Nanobody mutations against a cupredoxin-like protein

The target was a cupredoxin-like domain-containing protein from Actinomycetes: MALELAGSPWAASRVAQTVGFSGAPADVAAATVVGGQQMAVITARTGSYSPENVQVRSGVPTTLVVQSVGAQGCVRSFVIRGEQKVLPVHGETRVELGVLQPGRLDYACGMGMYTGVITIV

The starting nanobody, numbered sequentially along its chain: QVQLQESGGGLVQPGGSLRLSCAASGSTSSIIAMGWYRQVPGKERELVATITSRGRTLFADSARGRFTISRGNAKNTVYLQMNNLKPEDTAVYYCWSGESPDTMDLTWGQGTQVTVSS

The predicted pose of the binder on its target:
Amino acid sequence: MALELAGSPWAASRVAQTVGFSGAPADVAAATVVGGQQMAVITARTGSYSPENVQVRSGVPTTLVVQSVGAQGCVRSFVIRGEQKVLPVHGETRVELGVLQPGRLDYACGMGMYTGVITIV
Amino acid sequence: QVQLQESGGGLVQPGGSLRLSCAASGSTSSIIAMGWYRQVPGKERELVATITSRGRTLFADSARGRFTISRGNAKNTVYLQMNNLKPEDTAVYYCWSGESPDTMDLTWGQGTQVTVSS
């Protein structure tokens, strides 16, 4: 598996798929937990938030970090739990989510055009 | 230009229901989303619900399960049905419309007061 290394498109593809996924074959990212604190990262760009699904653990104090990379338009009106935060065009926005219960937490731009979900397990 | 006219606010007892209406006129073919924000004095506006031209809906957690948002057939009217109202739902409710995903700018209605009090 990891043995097949660089230079093999099939193996690299398999490895990337395995690393970038924590439960389904879709474009799902997992959060990191360090010292009892959980951090999940998404990127806001013109026309999107990515990844569209981020998996986090329940029961751990959680921060969502939104990285803006040339973000223009309604994506800058970041809405989570009904609360709007205005994102910069470039830079980082930290959203303190606290300790979450299992379930899902949707986010979207202010017009609902671009969306994503935090899956809480 | 789009103009928005809200109606349906008022005073209601806890547990009661209200239906807010927002009628859009003018350049309504440009509308890609409509919805509701609310503002409690001293707090920031919060999104309550969104409905897109394709029918996708989004709700604040505080509204999920108690509120529904819908569009009238053939009309550019959006309704917010609010059930099982609680005192914390007391706010000015603003209808809004969005006409381009390339801006943060929304068109706003004048607001309608909802008061939930015994």

Every structure, and every verdict on whether binding rose, fell or held, was computed rather than measured.

Trial 1. According to the structural model, the binder mutations L58R and M104Y decreased binding. In CDR2, L58 had rested on target A108, whereas arginine lay against G112 and T115 and hydrogen-bonded to the G112 backbone. In CDR3, tyrosine traded methionine's contacts with target R76 and V86 for G73, C74, S77, G110 and M111, with a hydrogen bond to S77. These new contacts did not explain the loss, and the starting design remained the parent, the design to be mutated next.

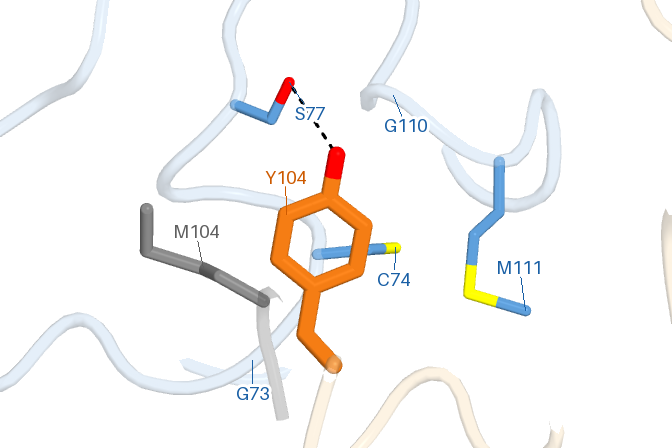
M104Y near target G73, C74, S77, G110 and M111, with the old binder laid onto the new pose, the old side chain gray, the new one orange and target residues blue. Only one of the repeated predictions is pictured each time, with dashes for its possible hydrogen bonds; only those that persist from model to model count as bonds in the text.

Trial 2. Given T103W and M104R in CDR3, the variant was expected to fall far short of the parent in binding. T103 had only grazed target G73, C74 and M111, while M104 had leaned on R76 and V86. The variant could not be placed reliably, so crowding by tryptophan and repulsion between the new arginine and target R76 were only conjectures.

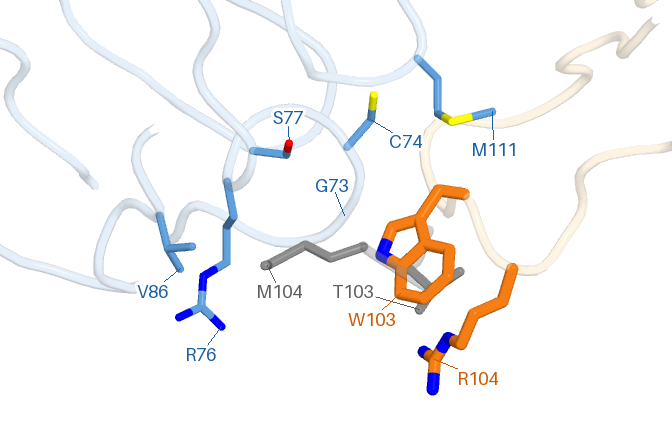
T103W and M104R with target G73, C74, R76, S77, V86 and M111.

Trial 3. For A33K and D102G, the predicted outcome was a large loss of affinity. A33, in CDR1, had sat against target M111, and D102, in CDR3, had brushed G73. No dependable complex emerged. Lysine may have been a poor neighbor for a nonpolar methionine, or glycine may have loosened CDR3.

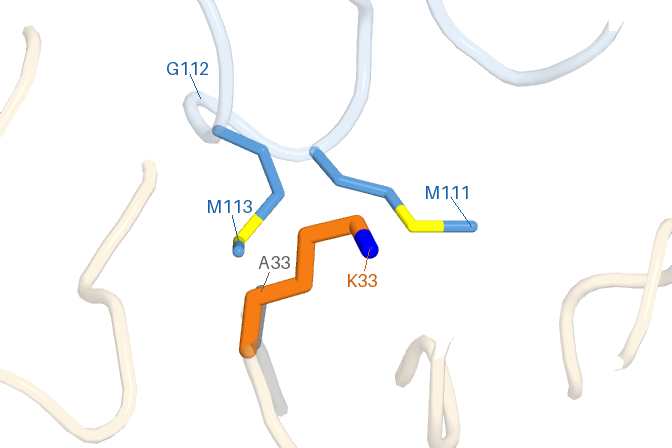
A33K laid onto the parent's pose, beside target M111, G112 and M113.

Trial 4. Per the model, L58I and G98V probably lowered affinity sharply. L58 had contacted target A108, and G98, in CDR3, had just reached M111. Both new residues branch close to the backbone, which can be awkward in tight spaces, but the binding geometry was too uncertain to implicate either.

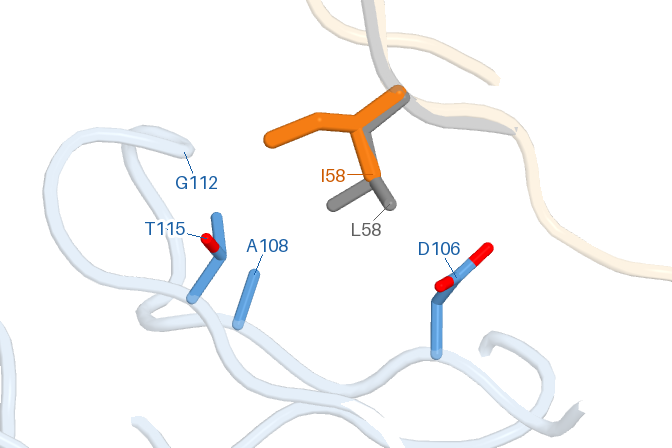
L58I laid onto the parent's pose, near target D106, A108, G112 and T115.

Trial 5. In comparison to the parent, the binder carrying L58I and G98E showed a large predicted loss of affinity. Again there was no trustworthy pose. Glutamate put a charge where glycine had skimmed target M111, but this trial and the previous one both changed L58 and removed G98, so the cause stayed open.

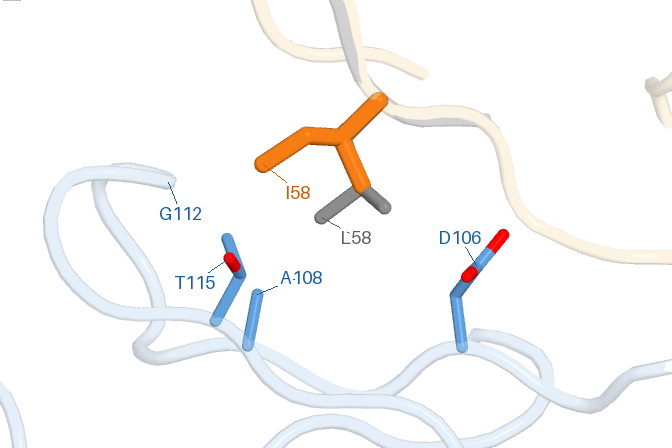
L58I from this variant on the parent's pose, with target D106, A108, G112 and T115.

Trial 6. According to the structural model, A33I and R56K greatly decreased binding. A33 had touched target M111, and R56, in CDR2, had lain against T115. Isoleucine kept the first position nonpolar and lysine kept the second positive, yet the complex was left unresolved, suggesting that shape mattered at one site or both.

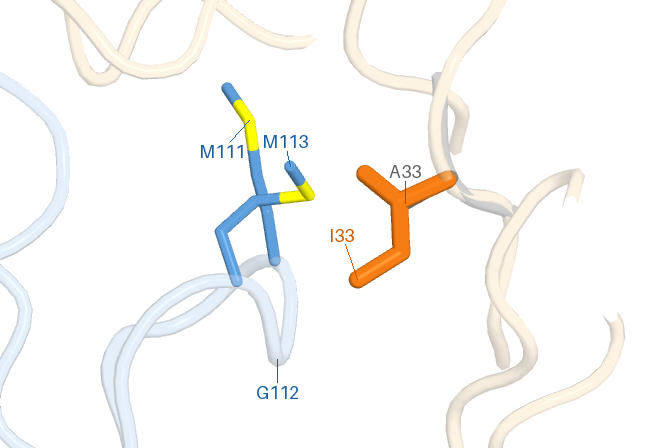
A33I laid onto the parent's pose, next to target M111, G112 and M113.

Trial 7. Given I32F and T103V, the variant was expected to bind far more weakly than the parent. I32, in CDR1, had bridged target M111 and M113, while T103 had been at the edge of G73, C74 and M111. Aromatic rings often suit methionine, and valine is about the size of threonine, but the model found no convincing arrangement and the old contacts did not reveal why.

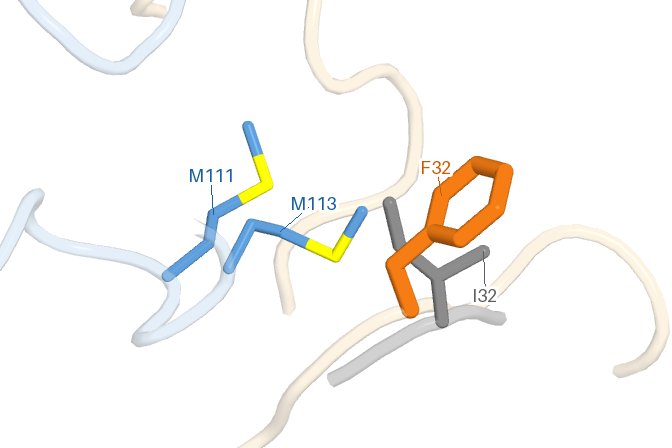
I32F with target M111 and M113.

Trial 8. With T52V in CDR2 and S100Q in CDR3, the prediction was a steep loss of affinity. T52 had lightly touched target M111 and G112, and S100 had grazed M111. Each mutation removed a hydroxyl near this target loop. That might have mattered, although neither residue had shown a hydrogen bond to the target and the variant's pose was unreliable.

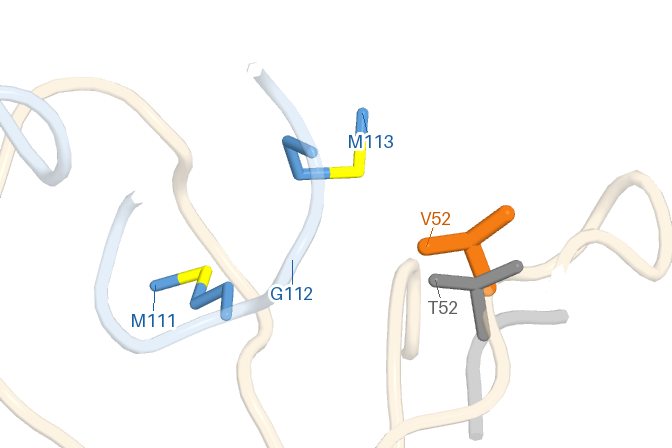
T52V near target M111, G112 and M113.

Trial 9. Per the model, A33F and D105Y probably lowered affinity by a wide margin. A33 had been snug against target M111, with D105 of CDR3 just within its reach. Introducing rings at both positions may have crowded that methionine, though there was no credible complex in which to check.

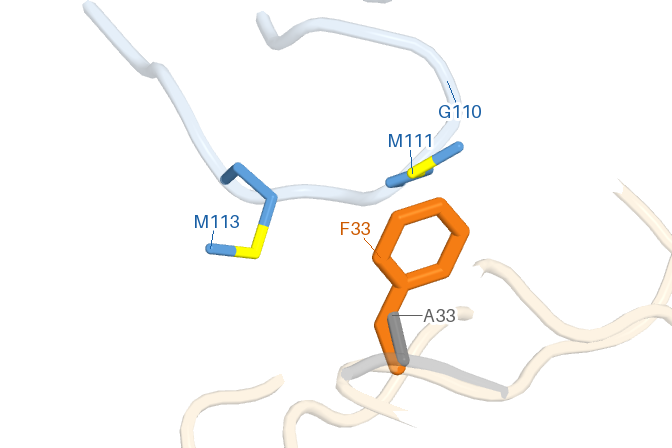
A33F laid onto the parent's pose, beside target G110, M111 and M113.

Trial 10. Relative to the parent, the binder carrying A33G and D105Y showed a large loss of modelled affinity. Its placement was uncertain too. Glycine removed the methyl group that had met target M111, so excess bulk at position 33 could not account for both this trial and the last. Either alanine was a particularly close fit, or the shared D105Y was harmful in itself.

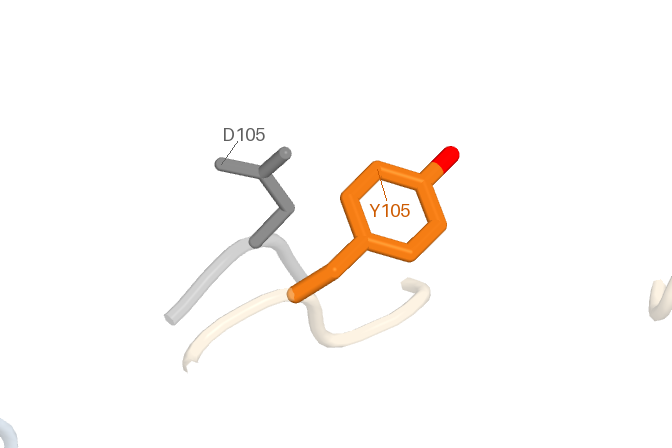
D105Y, with no target residue close enough to be drawn.

Trial 11. According to the structural model, A33Y and R56H strongly decreased binding. They put rings where alanine had met target M111 and arginine had met T115, and no reliable pose resulted. Smaller, larger and charged replacements for A33 had now all fared badly. This hinted at a need for alanine, although each had come with another mutation.

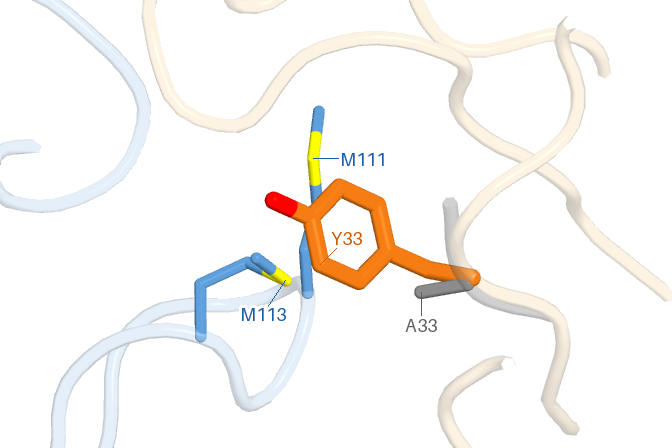
A33Y laid onto the parent's pose, near target M111 and M113.

Trial 12. Given S53N and S100N, the variant was expected to far surpass the parent in binding. Position 53, in CDR2, went from no consistent contact to grazing target M113, while N100 brushed M111 as serine had. The clearer changes lay elsewhere: binder T52 settled against G112 and M113, L58 gained G112, and M104 left R76. The asparagines may have helped indirectly by shaping their loops, since their own contacts hardly explained the gain. Both were carried forward in the new parent.

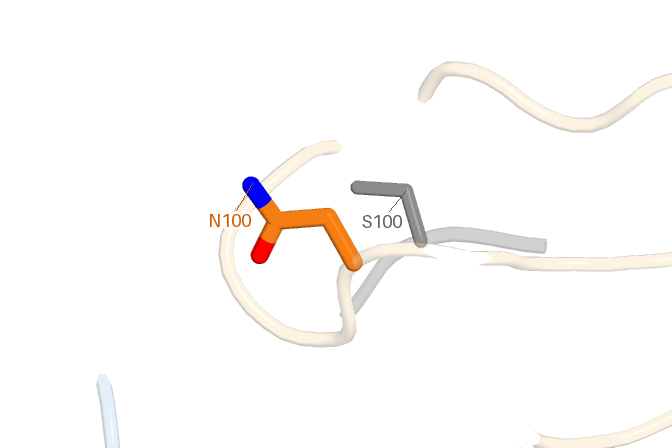
S100N, with no target residue near enough to appear.

Trial 13. For T52N and L58I, the predicted outcome was a gain of affinity. T52 had rested on target G112 and M113; asparagine kept M113 and hydrogen-bonded to the backbone of M111 and G112. Its amide, which can both donate and accept, seemed well suited to this loop. At position 58, isoleucine kept target G110 and exchanged A108 and G112 for the nonpolar strand residue V79. Neither mutation could take sole credit, but L58I, seen in trials 4 and 5, was evidently acceptable in this setting. This variant became the parent.

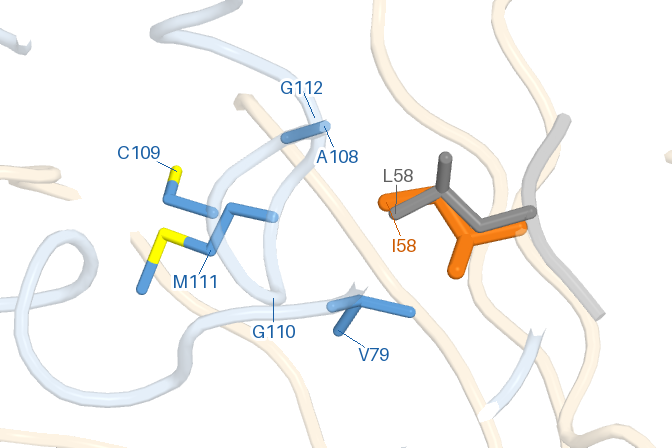
L58I among target V79, A108, C109, G110, M111 and G112.

Trial 14. Per the model, E99D and T103S in CDR3 probably did not alter affinity. Neither acid at position 99 made a lasting contact with the target. Serine skimmed target G73 and C74 as threonine had, and also brushed M111. Modest shortening at these peripheral positions appeared tolerable, and the parent was retained.

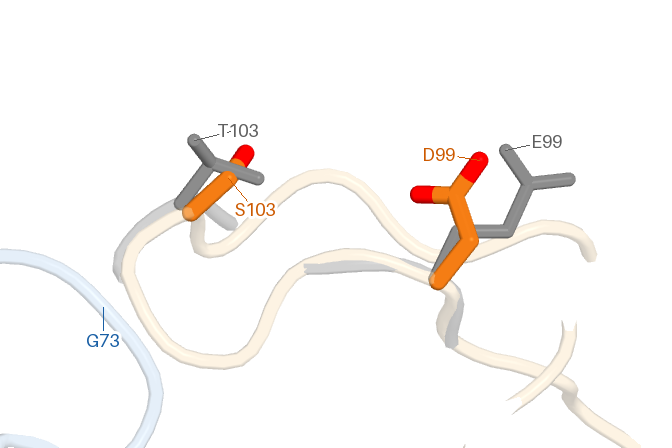
T103S and E99D with target G73, the old binder laid onto the new pose.

Trial 15. In comparison to the parent, the binder carrying N52W and M104Q showed a severe predicted loss of affinity. N52 had hydrogen-bonded to the target backbone at M111 and G112, and M104 by now rested on G73. The variant could not be positioned with confidence. Tryptophan plausibly lacked both the room and the amide needed at position 52, though glutamine may have contributed.

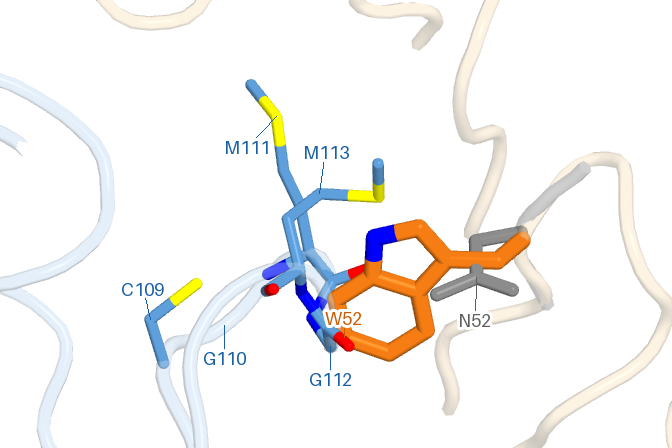
N52W laid onto the parent's pose, beside the target stretch from C109 to M113.

Trial 16. According to the structural model, G98A and E99D left binding essentially unaffected. Alanine made firmer contact with target M111 than glycine had, position 99 still had no steady partner, and binder I58 swapped G110 for G112. Set beside the valine and glutamate variants, this suggested room for a methyl group at position 98 but perhaps little more, although the parents and accompanying mutations differed. Neither mutation was kept.

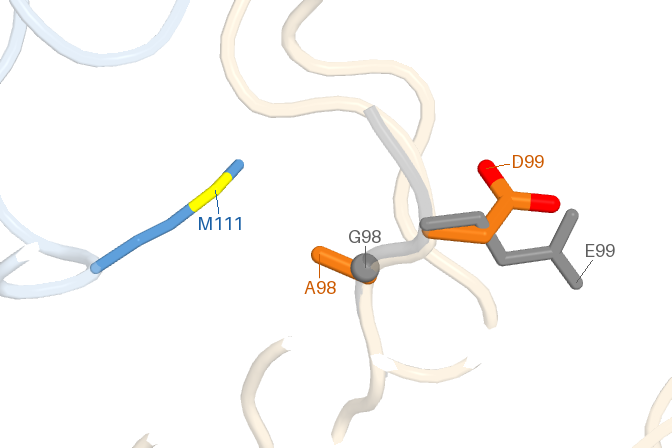
G98A and E99D with target M111.

Trial 17. Given P101L and L106I in CDR3, the variant was expected to fall well below the parent in binding. Leucine preserved proline's contacts with target M113 and Y114 and its main-chain hydrogen bond with C74, while position 106 lost a faint touch on M111. However, the binder shifted. Its L47 gained target V79 and its M104 regained R76, but I58 lost V79 and G110, and framework D61 came away from G82. Proline's rigidity may have helped hold the earlier orientation.

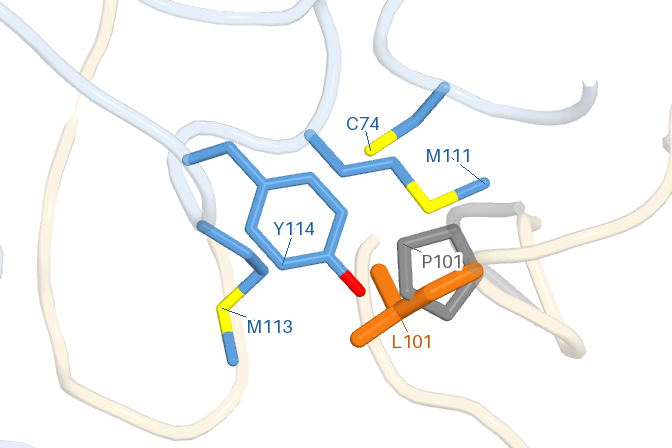
P101L with target C74, M111, M113 and Y114, the old binder laid onto the new pose.

Trial 18. For N52T and T103D, the prediction was a large loss of affinity. The restored threonine lay against target G112 and M113 without asparagine's hydrogen bonds to the backbone. Aspartate at 103 still grazed target G73 but no longer C74, the pose moved, and binder I58 lost G110. The missing bonds were a likely factor, but threonine had served in earlier parents, so the new charge may also have been costly.

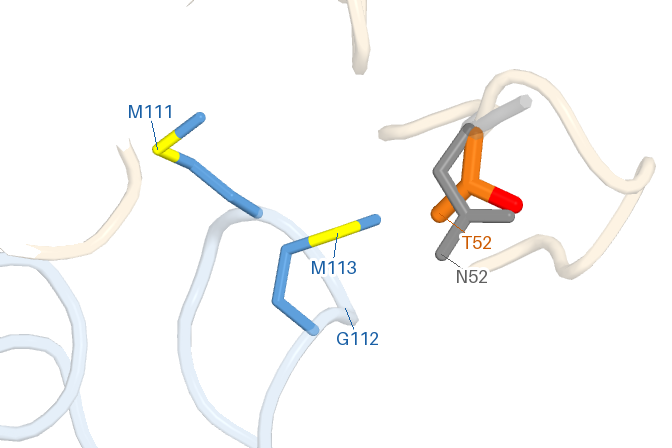
N52T with target M111, G112 and M113, the old binder laid onto the new pose.

Trial 19. Per the model, N52D and R56G probably lowered affinity substantially. Aspartate kept target M113 but lost the hydrogen bonds to M111 and G112, perhaps because a carboxylate cannot donate to backbone carbonyls as an amide can. R56 had hydrogen-bonded to the G112 backbone and lain along G112 and T115, whereas glycine held no stable contact. The binder shifted, consistent with CDR2 losing its hold on this loop.

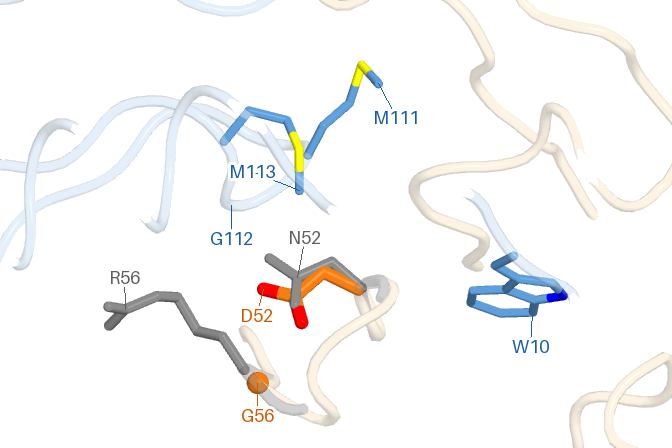
N52D and R56G near target W10, M111, G112 and M113, the old binder laid onto the new pose.

The best design overall came from trial 13 and carried T52N, S53N, L58I and S100N. Its interface was modelled with confidence, and it was predicted to bind far better than the start.

Its sequence was: QVQLQESGGGLVQPGGSLRLSCAASGSTSSIIAMGWYRQVPGKERELVATINNRGRTIFADSARGRFTISRGNAKNTVYLQMNNLKPEDTAVYYCWSGENPDTMDLTWGQGTQVTVSS

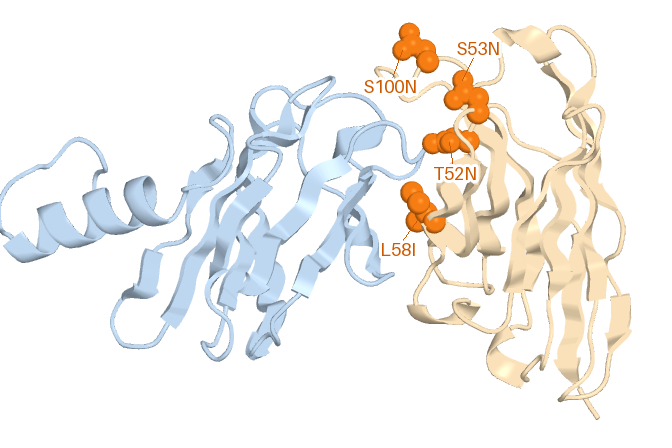
The whole final complex, with the target pale blue, the binder pale orange and the side chains that differ from the start as orange spheres.

The predictions favored a binder that gripped the target loop from G110 to Y114 in two ways. Nonpolar side chains surrounded the methionines: binder I32, A33 and W96 met M111, while I32 and P101 met M113. Polar side chains engaged the loop's backbone, with binder T50 hydrogen-bonding to G110, N52 to M111 and G112, and R56 to G112.

Around that core, the favored design placed a branched nonpolar I58 on target V79 and G110. Binder P101 and D61 made main-chain hydrogen bonds with target C74 and G82, respectively, while binder Y37 hydrogen-bonded to target Q84 and binder D102 to target Y114. The asparagine pair at 53 and 100 was favored despite little direct contact.

Conservative changes at binder positions 98, 99 and 103 were tolerated without predicted benefit. The predictions argued against replacing A33, N52, R56 or P101, and against bulk or charge at 98 and 103. Because every trial paired two mutations, these preferences remained inferences about the individual positions.